# Minibinder mutations at the surface of ribosome-recycling factor

The binder covered a helical face of bacterial ribosome-recycling factor, where charged side chains surround a hydrophobic patch, and reached onto neighbouring loops. It was a 63-residue minibinder that met this surface with two helices.

Target sequence: MSHPALTEMQAKMKKALDYTLHEFSSIHTGKASPVMVESVMVEAYGSMQQLKACAAITTPDARLIQIQPWDKGITQAIVKAIQMANLGLNPTVDGANVRIPLPELSRERRQDFVKVANRMAEEGRVHIRNVRRDTMDALKKAQKDGKISEDELKRYEKEAQTATDKTIKDIGDHLAKKEKELLNV

Starting binder: SEKLKELMLKAWLAFIEADKADEAVKKSGGSKGDKKKAEEASENKVSAIMEYIRYKNEEEAKQ

Predicted structure:
């Protein structure tokens, strides 16, 4: 039967690991998404409206945002609104639609994201080590209070260190995979 | 959201500042002062990108 402090440690380490891996998955390779522009405010019909309220926003491929106004008459207002939002986007008009090409990520931008992933991984590893330290402190207190023997303390501390090493290795393995993904295009 | 737009702009400005700092290093032939500024600009850029990603993740979790 495992000690309650080790059970709590395992739950906290899993949560910290999952958080770090989710952050890795949140680093995009430049994929277009409607959320990039959907709340841009457009001056139309004498009022300010969100873009999503006056146009269909689609992503036909990973490098293109396409905006189809419900009313052709507001096409230029949409272009102006996107330019005025100062998001670094360069909208163009194609018939009744507004198209926003996204450039592929340069090697410099991919290297920036590698640095971000590494910083996220280091923060995750620090969190894992803090969980281990809290666990070790709880186990030492339990031994001091006479609730576990010195031999049990040594066994539990080894279990805590083993779980720590495994979790840190898991972070490192996923980081290496993310680095390959970001740099191989 | 206005906060997401603000964070995106902050990250964009950090990219611009890092490019400026990198150019200063090239012009000075790699002076110590310019290299220090470029390192700081790179750290600011990484921090701004992380802040944007974390805020976006938090907003998506609310939905």
């Amino acid at each position: 039967m495992s000690h309650p402090a080790l059970t709590e440690m395992q739950a906290k380490m899993k949560k910290a690991l999952d958080y770090t891996l989710h952050e890795f998955s949140s680093i995009h390779t430049g994929k277009a998404s409607p959320v990039m522009v959907e709340s841009v405010m457009v001056e139309a019909y004498g009022s300010m409206q969100q873009l999503k309220a006056c146009a269909a926003i689609t992503t036909p491929d990973a490098r293109l945002i396409q905006i189809q106004p419900w009313d052709k008459g507001i096409t230029q207002a949409i272009v102006k609104a996107i330019q005025m939002a100062n998001l670094g986007l360069n909208p163009t008009v194609d018939g009744a639609n507004v198209r926003i090409p996204l450039p592929e990520l340069s090697r410099e931008r991919r290297q920036d994201f590698v640095k971000v992933a590494n910083r996220m991984a280091e923060e995750g590893r620090v969190h894992i080590r803090n969980v281990r330290r809290d666990t070790m402190d709880a186990l030492k207190k339990a031994q001091k209070d006479g609730k576990i023997s010195e031999d049990e303390l040594k066994r539990y501390e080894k279990e805590a260190q083993t779980a720590t090493d495994k979790t840190i290795k898991d972070i490192g393995d996923h980081l290496a995979k993310k680095e390959k993904e970001l740099l191989n295009v | 959201s206005e906060k997401l737009k603000e964070l995106m702009l902050k990250a964009w400005l950090a990219f611009i500042e890092a490019d400026k700092a990198d150019e200063a290093v090239k012009k000075s032939g790699g002076s110590k002062g310019d290299k220090k500024k470029a390192e700081e600009a790179s750290e600011n850029k990484v921090s701004a990108i992380m802040e944007y990603i974390r805020y976006k993740n938090e907003e998506e979790a609310k939905q």

All structures and binding outcomes described here were predicted computationally, not measured. Each design carried one binder mutation and was compared with the current lead, initially the starting binder.

## The patch around target Val116

Met50Ile, in helix 2, improved predicted binding and became the current lead. Methionine had lain against target Val116, Arg119 and Met120, whereas isoleucine touched only Arg119. In helix 1, binder Lys5 gained contact with target Val35, and binder Met8 with target Ser33 and Val35. The shorter, branched side chain may have let the whole binder settle differently.

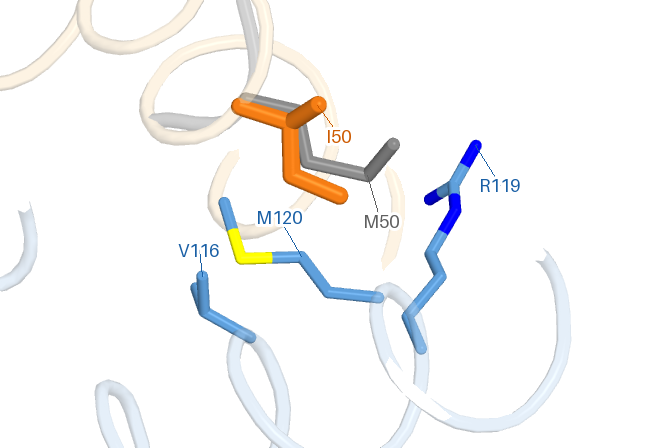
Met50Ile near target Val116, Arg119 and Met120, with the old binder laid onto the new pose (old side chain gray, new orange, target residues blue). The close-ups each come from a single predicted structure, whose polar contacts are dashed; the text follows the consensus of the predictions, so the two can differ.

## Helix 1 beside the target loops

Met8Arg reduced predicted binding. Arginine kept methionine's contacts with target Ser33 and Val35 and hydrogen-bonded to the backbone of target Lys31, but binder Trp12 lost contact with target Leu87. The new bond may not have compensated for that hydrophobic packing.

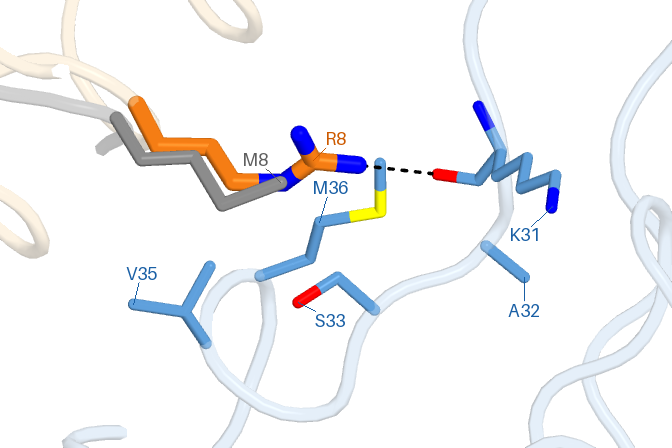
Met8Arg with target Lys31, Ala32, Ser33, Val35 and Met36.

Leu9Trp was predicted to be damaging. Leucine had only grazed target Val35 and Met36, and the variant could not be placed reliably. The indole ring may have been too bulky for this site.

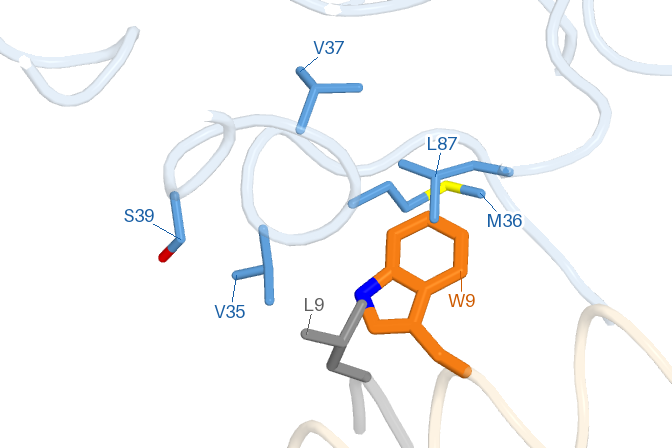
Leu9Trp with target Val35, Met36, Val37, Ser39 and Leu87.

## The far end of helix 2

With Asn57Tyr, predicted binding was reduced. Asparagine had rested against target His22 and hydrogen-bonded to target Ser26. The tyrosine design had no dependable pose, so its contacts were uncertain.

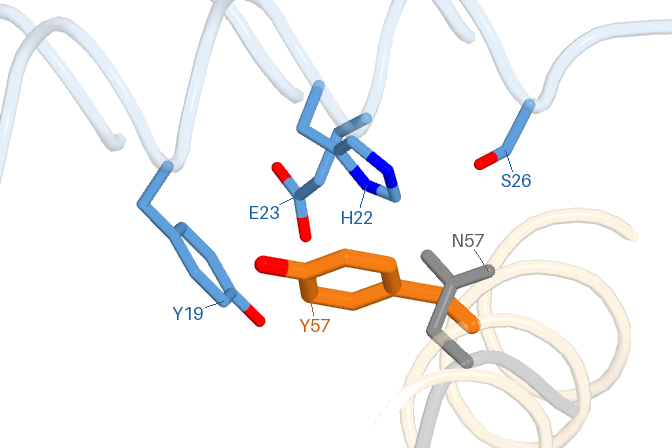
Asn57Tyr with target Tyr19, His22, Glu23 and Ser26.

Asn57Arg also reduced predicted binding. Arginine touched target His22 and Tyr19 and hydrogen-bonded to the latter, but gave up the bond to target Ser26. Together, these designs suggested that a compact polar residue suited the position better than a large one.

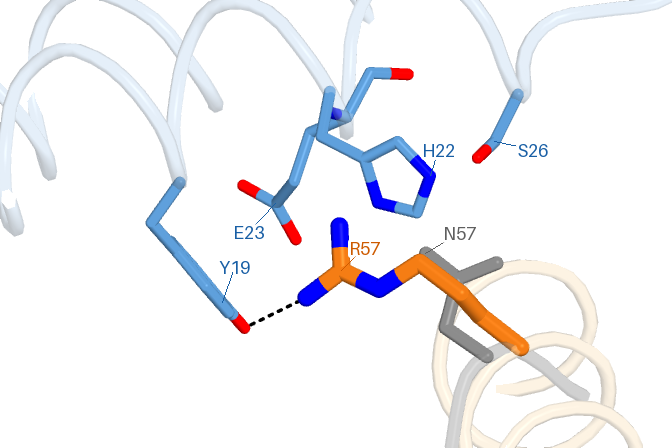
Asn57Arg with target Tyr19, His22, Glu23 and Ser26.

Arg54Met was predicted to be severely damaging. Arginine had formed salt bridges with target Glu23 and Glu123, which neutral methionine cannot do, and the variant's placement was uncertain. Charge pairing probably anchored this end of the helix.

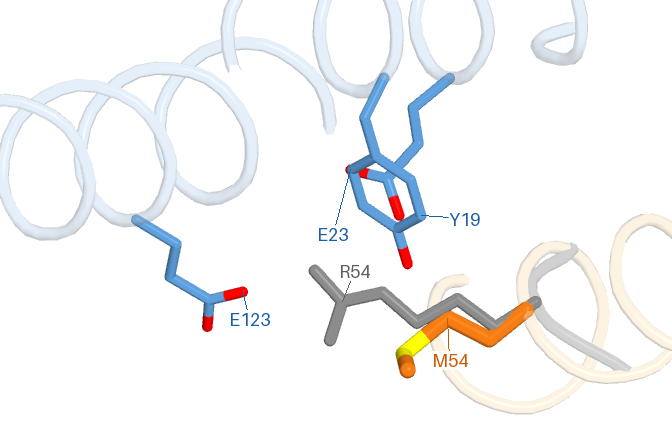
Arg54Met near target Tyr19, Glu23 and Glu123, with the variant laid onto the earlier design's pose.

## Around target Arg109 and Asp112

Phe15Gln, in helix 1, was predicted to be advantageous and joined Ile50 in the current lead. Phenylalanine had touched target Arg109 and Phe113, and glutamine kept only Arg109. Binder Ser42 and Val46 gained contact with target Asp112, and binder Lys45 with target Phe113, although the binder's Trp12 and Val46 parted from target Leu87 and Arg119, respectively. Removing the ring may have made room for helix 2.

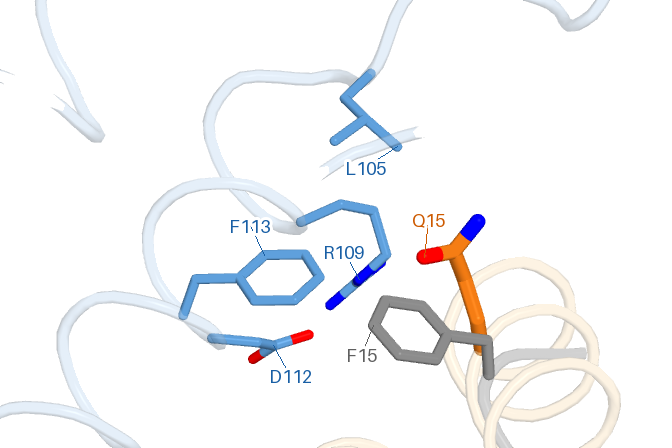
Phe15Gln with target Leu105, Arg109, Asp112 and Phe113.

Asp22Thr, also in helix 1, greatly reduced predicted binding. Aspartate's salt bridge to target Arg109 gave way to a marginal contact with target Glu108, and the recently gained packing of binder Lys45 and Val46 disappeared. In this design, the salt bridge may have helped keep both helices seated.

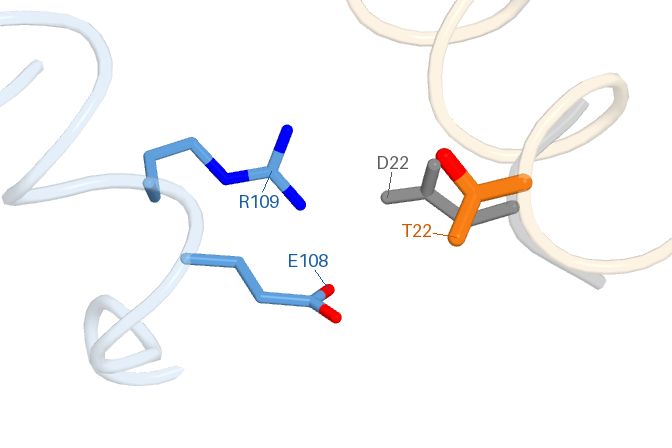
Asp22Thr with target Glu108 and Arg109.

For Val46Gln, in helix 2, predicted binding was sharply reduced. Valine had nestled among target Asp112, Lys115 and Val116, while the variant yielded no trustworthy pose. A longer, polar side chain probably fitted poorly in this central position.

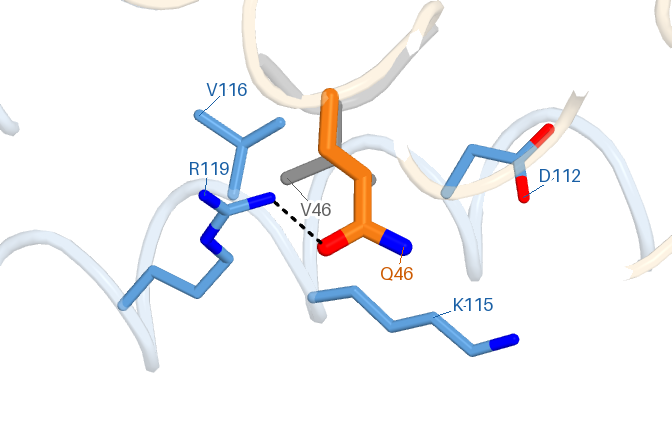
Val46Gln with target Asp112, Lys115, Val116 and Arg119.

Lys45His greatly improved predicted binding and was carried into the current lead alongside Ile50 and Gln15. Lysine had formed a salt bridge with target Asp112 but sat near the positive charge of target Arg109. Histidine hydrogen-bonded to Asp112 and kept the packing against it and target Phe113. Being mostly neutral, it probably relieved the repulsion. Binder Val46 regained target Arg119 and binder Asp22 came against target Glu108, while binder Ser42 lost its hydrogen bond to target Lys115.

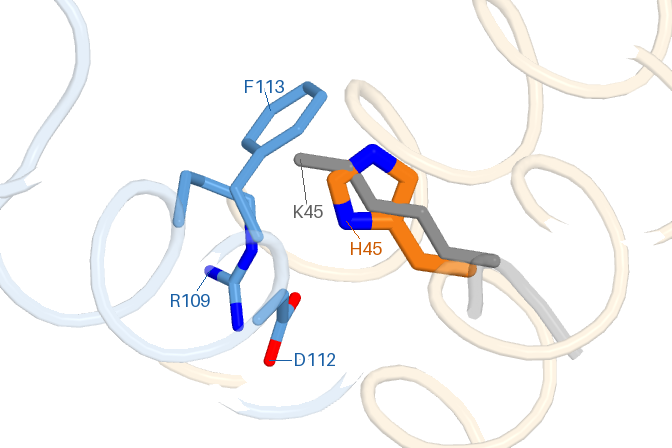
Lys45His with target Arg109, Asp112 and Phe113.

## The rim of the interface

Met8Glu left predicted binding essentially unchanged, and the current lead was kept. Glutamate preserved the contact with target Val35 and added a hydrogen bond to target Ser33, while binder Leu9 also reached Val35. As with arginine here, an added hydrogen bond brought no predicted gain.

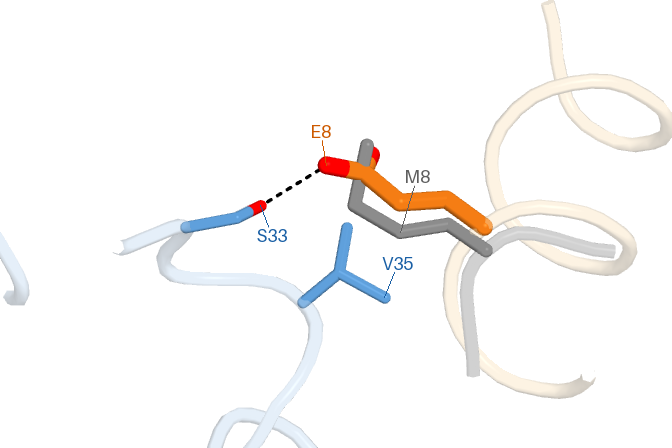
Met8Glu with target Ser33 and Val35.

Ser47Asp, in helix 2, was predicted to be tolerated but was not retained. Serine had made no lasting target contact, whereas aspartate formed a salt bridge with target Arg119. That arginine also paired with binder Glu43, so another acidic partner may have added little.

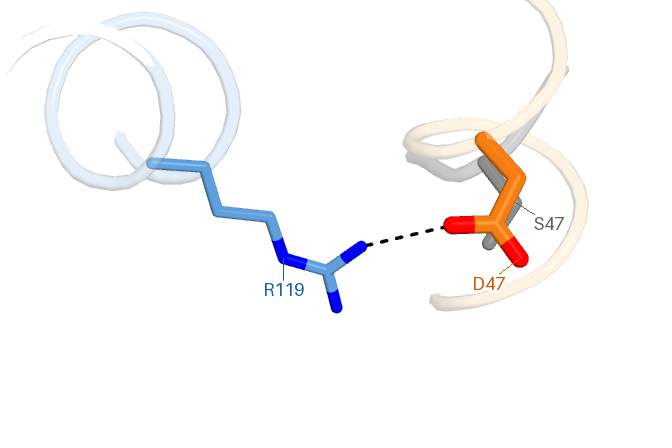
Ser47Asp with target Arg119.

Asp22Thr, repeated with His45 present, left predicted binding about unchanged and was not adopted. Threonine replaced the salt bridge to target Arg109 with a hydrogen bond and still touched target Glu108, without aspartate's like-charge repulsion. These effects may have cancelled. The earlier threonine design had lacked this hydrogen bond, suggesting that a polar link to Arg109 mattered.

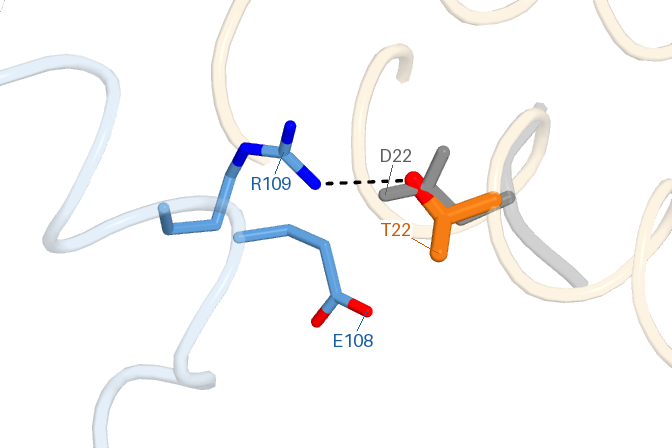
Asp22Thr with target Glu108 and Arg109.

Predicted binding was effectively unchanged by Lys26Arg, and the current lead stood. Lysine had not consistently reached the target, and arginine, with the same charge, merely brushed target Glu108.

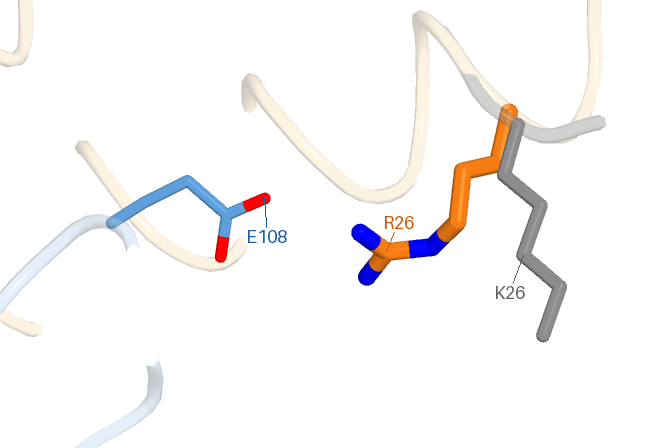
Lys26Arg with target Glu108.

Glu6Gly, in helix 1, was predicted to be tolerated and was not carried forward. Neither residue held a contact with the target, and glycine's tendency to weaken helices had no evident effect.

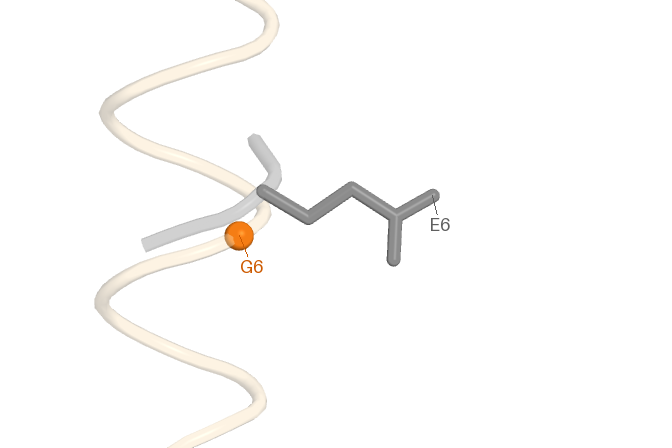
Glu6Gly, with no target residue close enough to be drawn.

## The interface as a whole

The best design was Met50Ile+Phe15Gln+Lys45His. Its predicted binding was greatly improved over the start, and its interface was modelled with confidence.

Final binder: SEKLKELMLKAWLAQIEADKADEAVKKSGGSKGDKKKAEEASENHVSAIIEYIRYKNEEEAKQ

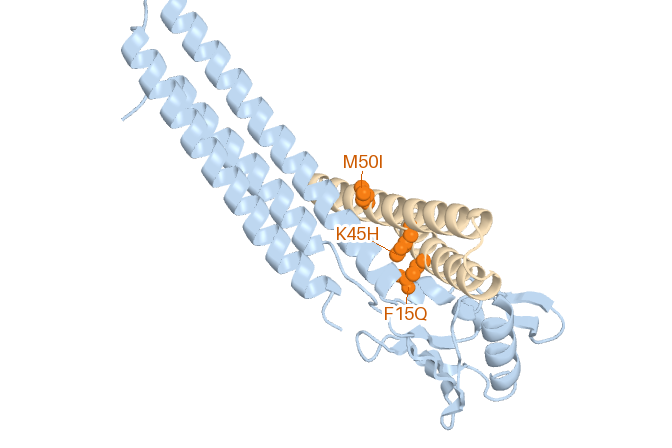
The final complex, with the target pale blue, the binder pale orange and side chains that differ from the start as orange spheres.

The predictions favored a compact hydrophobic centre, with binder Val46, Ile49, Ile50 and Ile53 covering the patch formed by target Phe113, Val116 and Met120. Binder Trp12 and Ile16 added packing near target Met36, Leu87 and Leu89, though neither was varied.

Around this centre, they favored a positive residue at binder position 54 facing target Glu23 and Glu123, a small hydrogen-bonding residue at 57 for target Ser26, and a polar partner at 22 for target Arg109. Near that arginine, glutamine was preferred to phenylalanine at binder position 15, and histidine to lysine at 45.

The predictions argued against large side chains at binder positions 9 and 57, arginine at 8, a longer polar residue at 46, and loss of the charge at 54. Extra polar contacts at the rim offered no predicted advantage.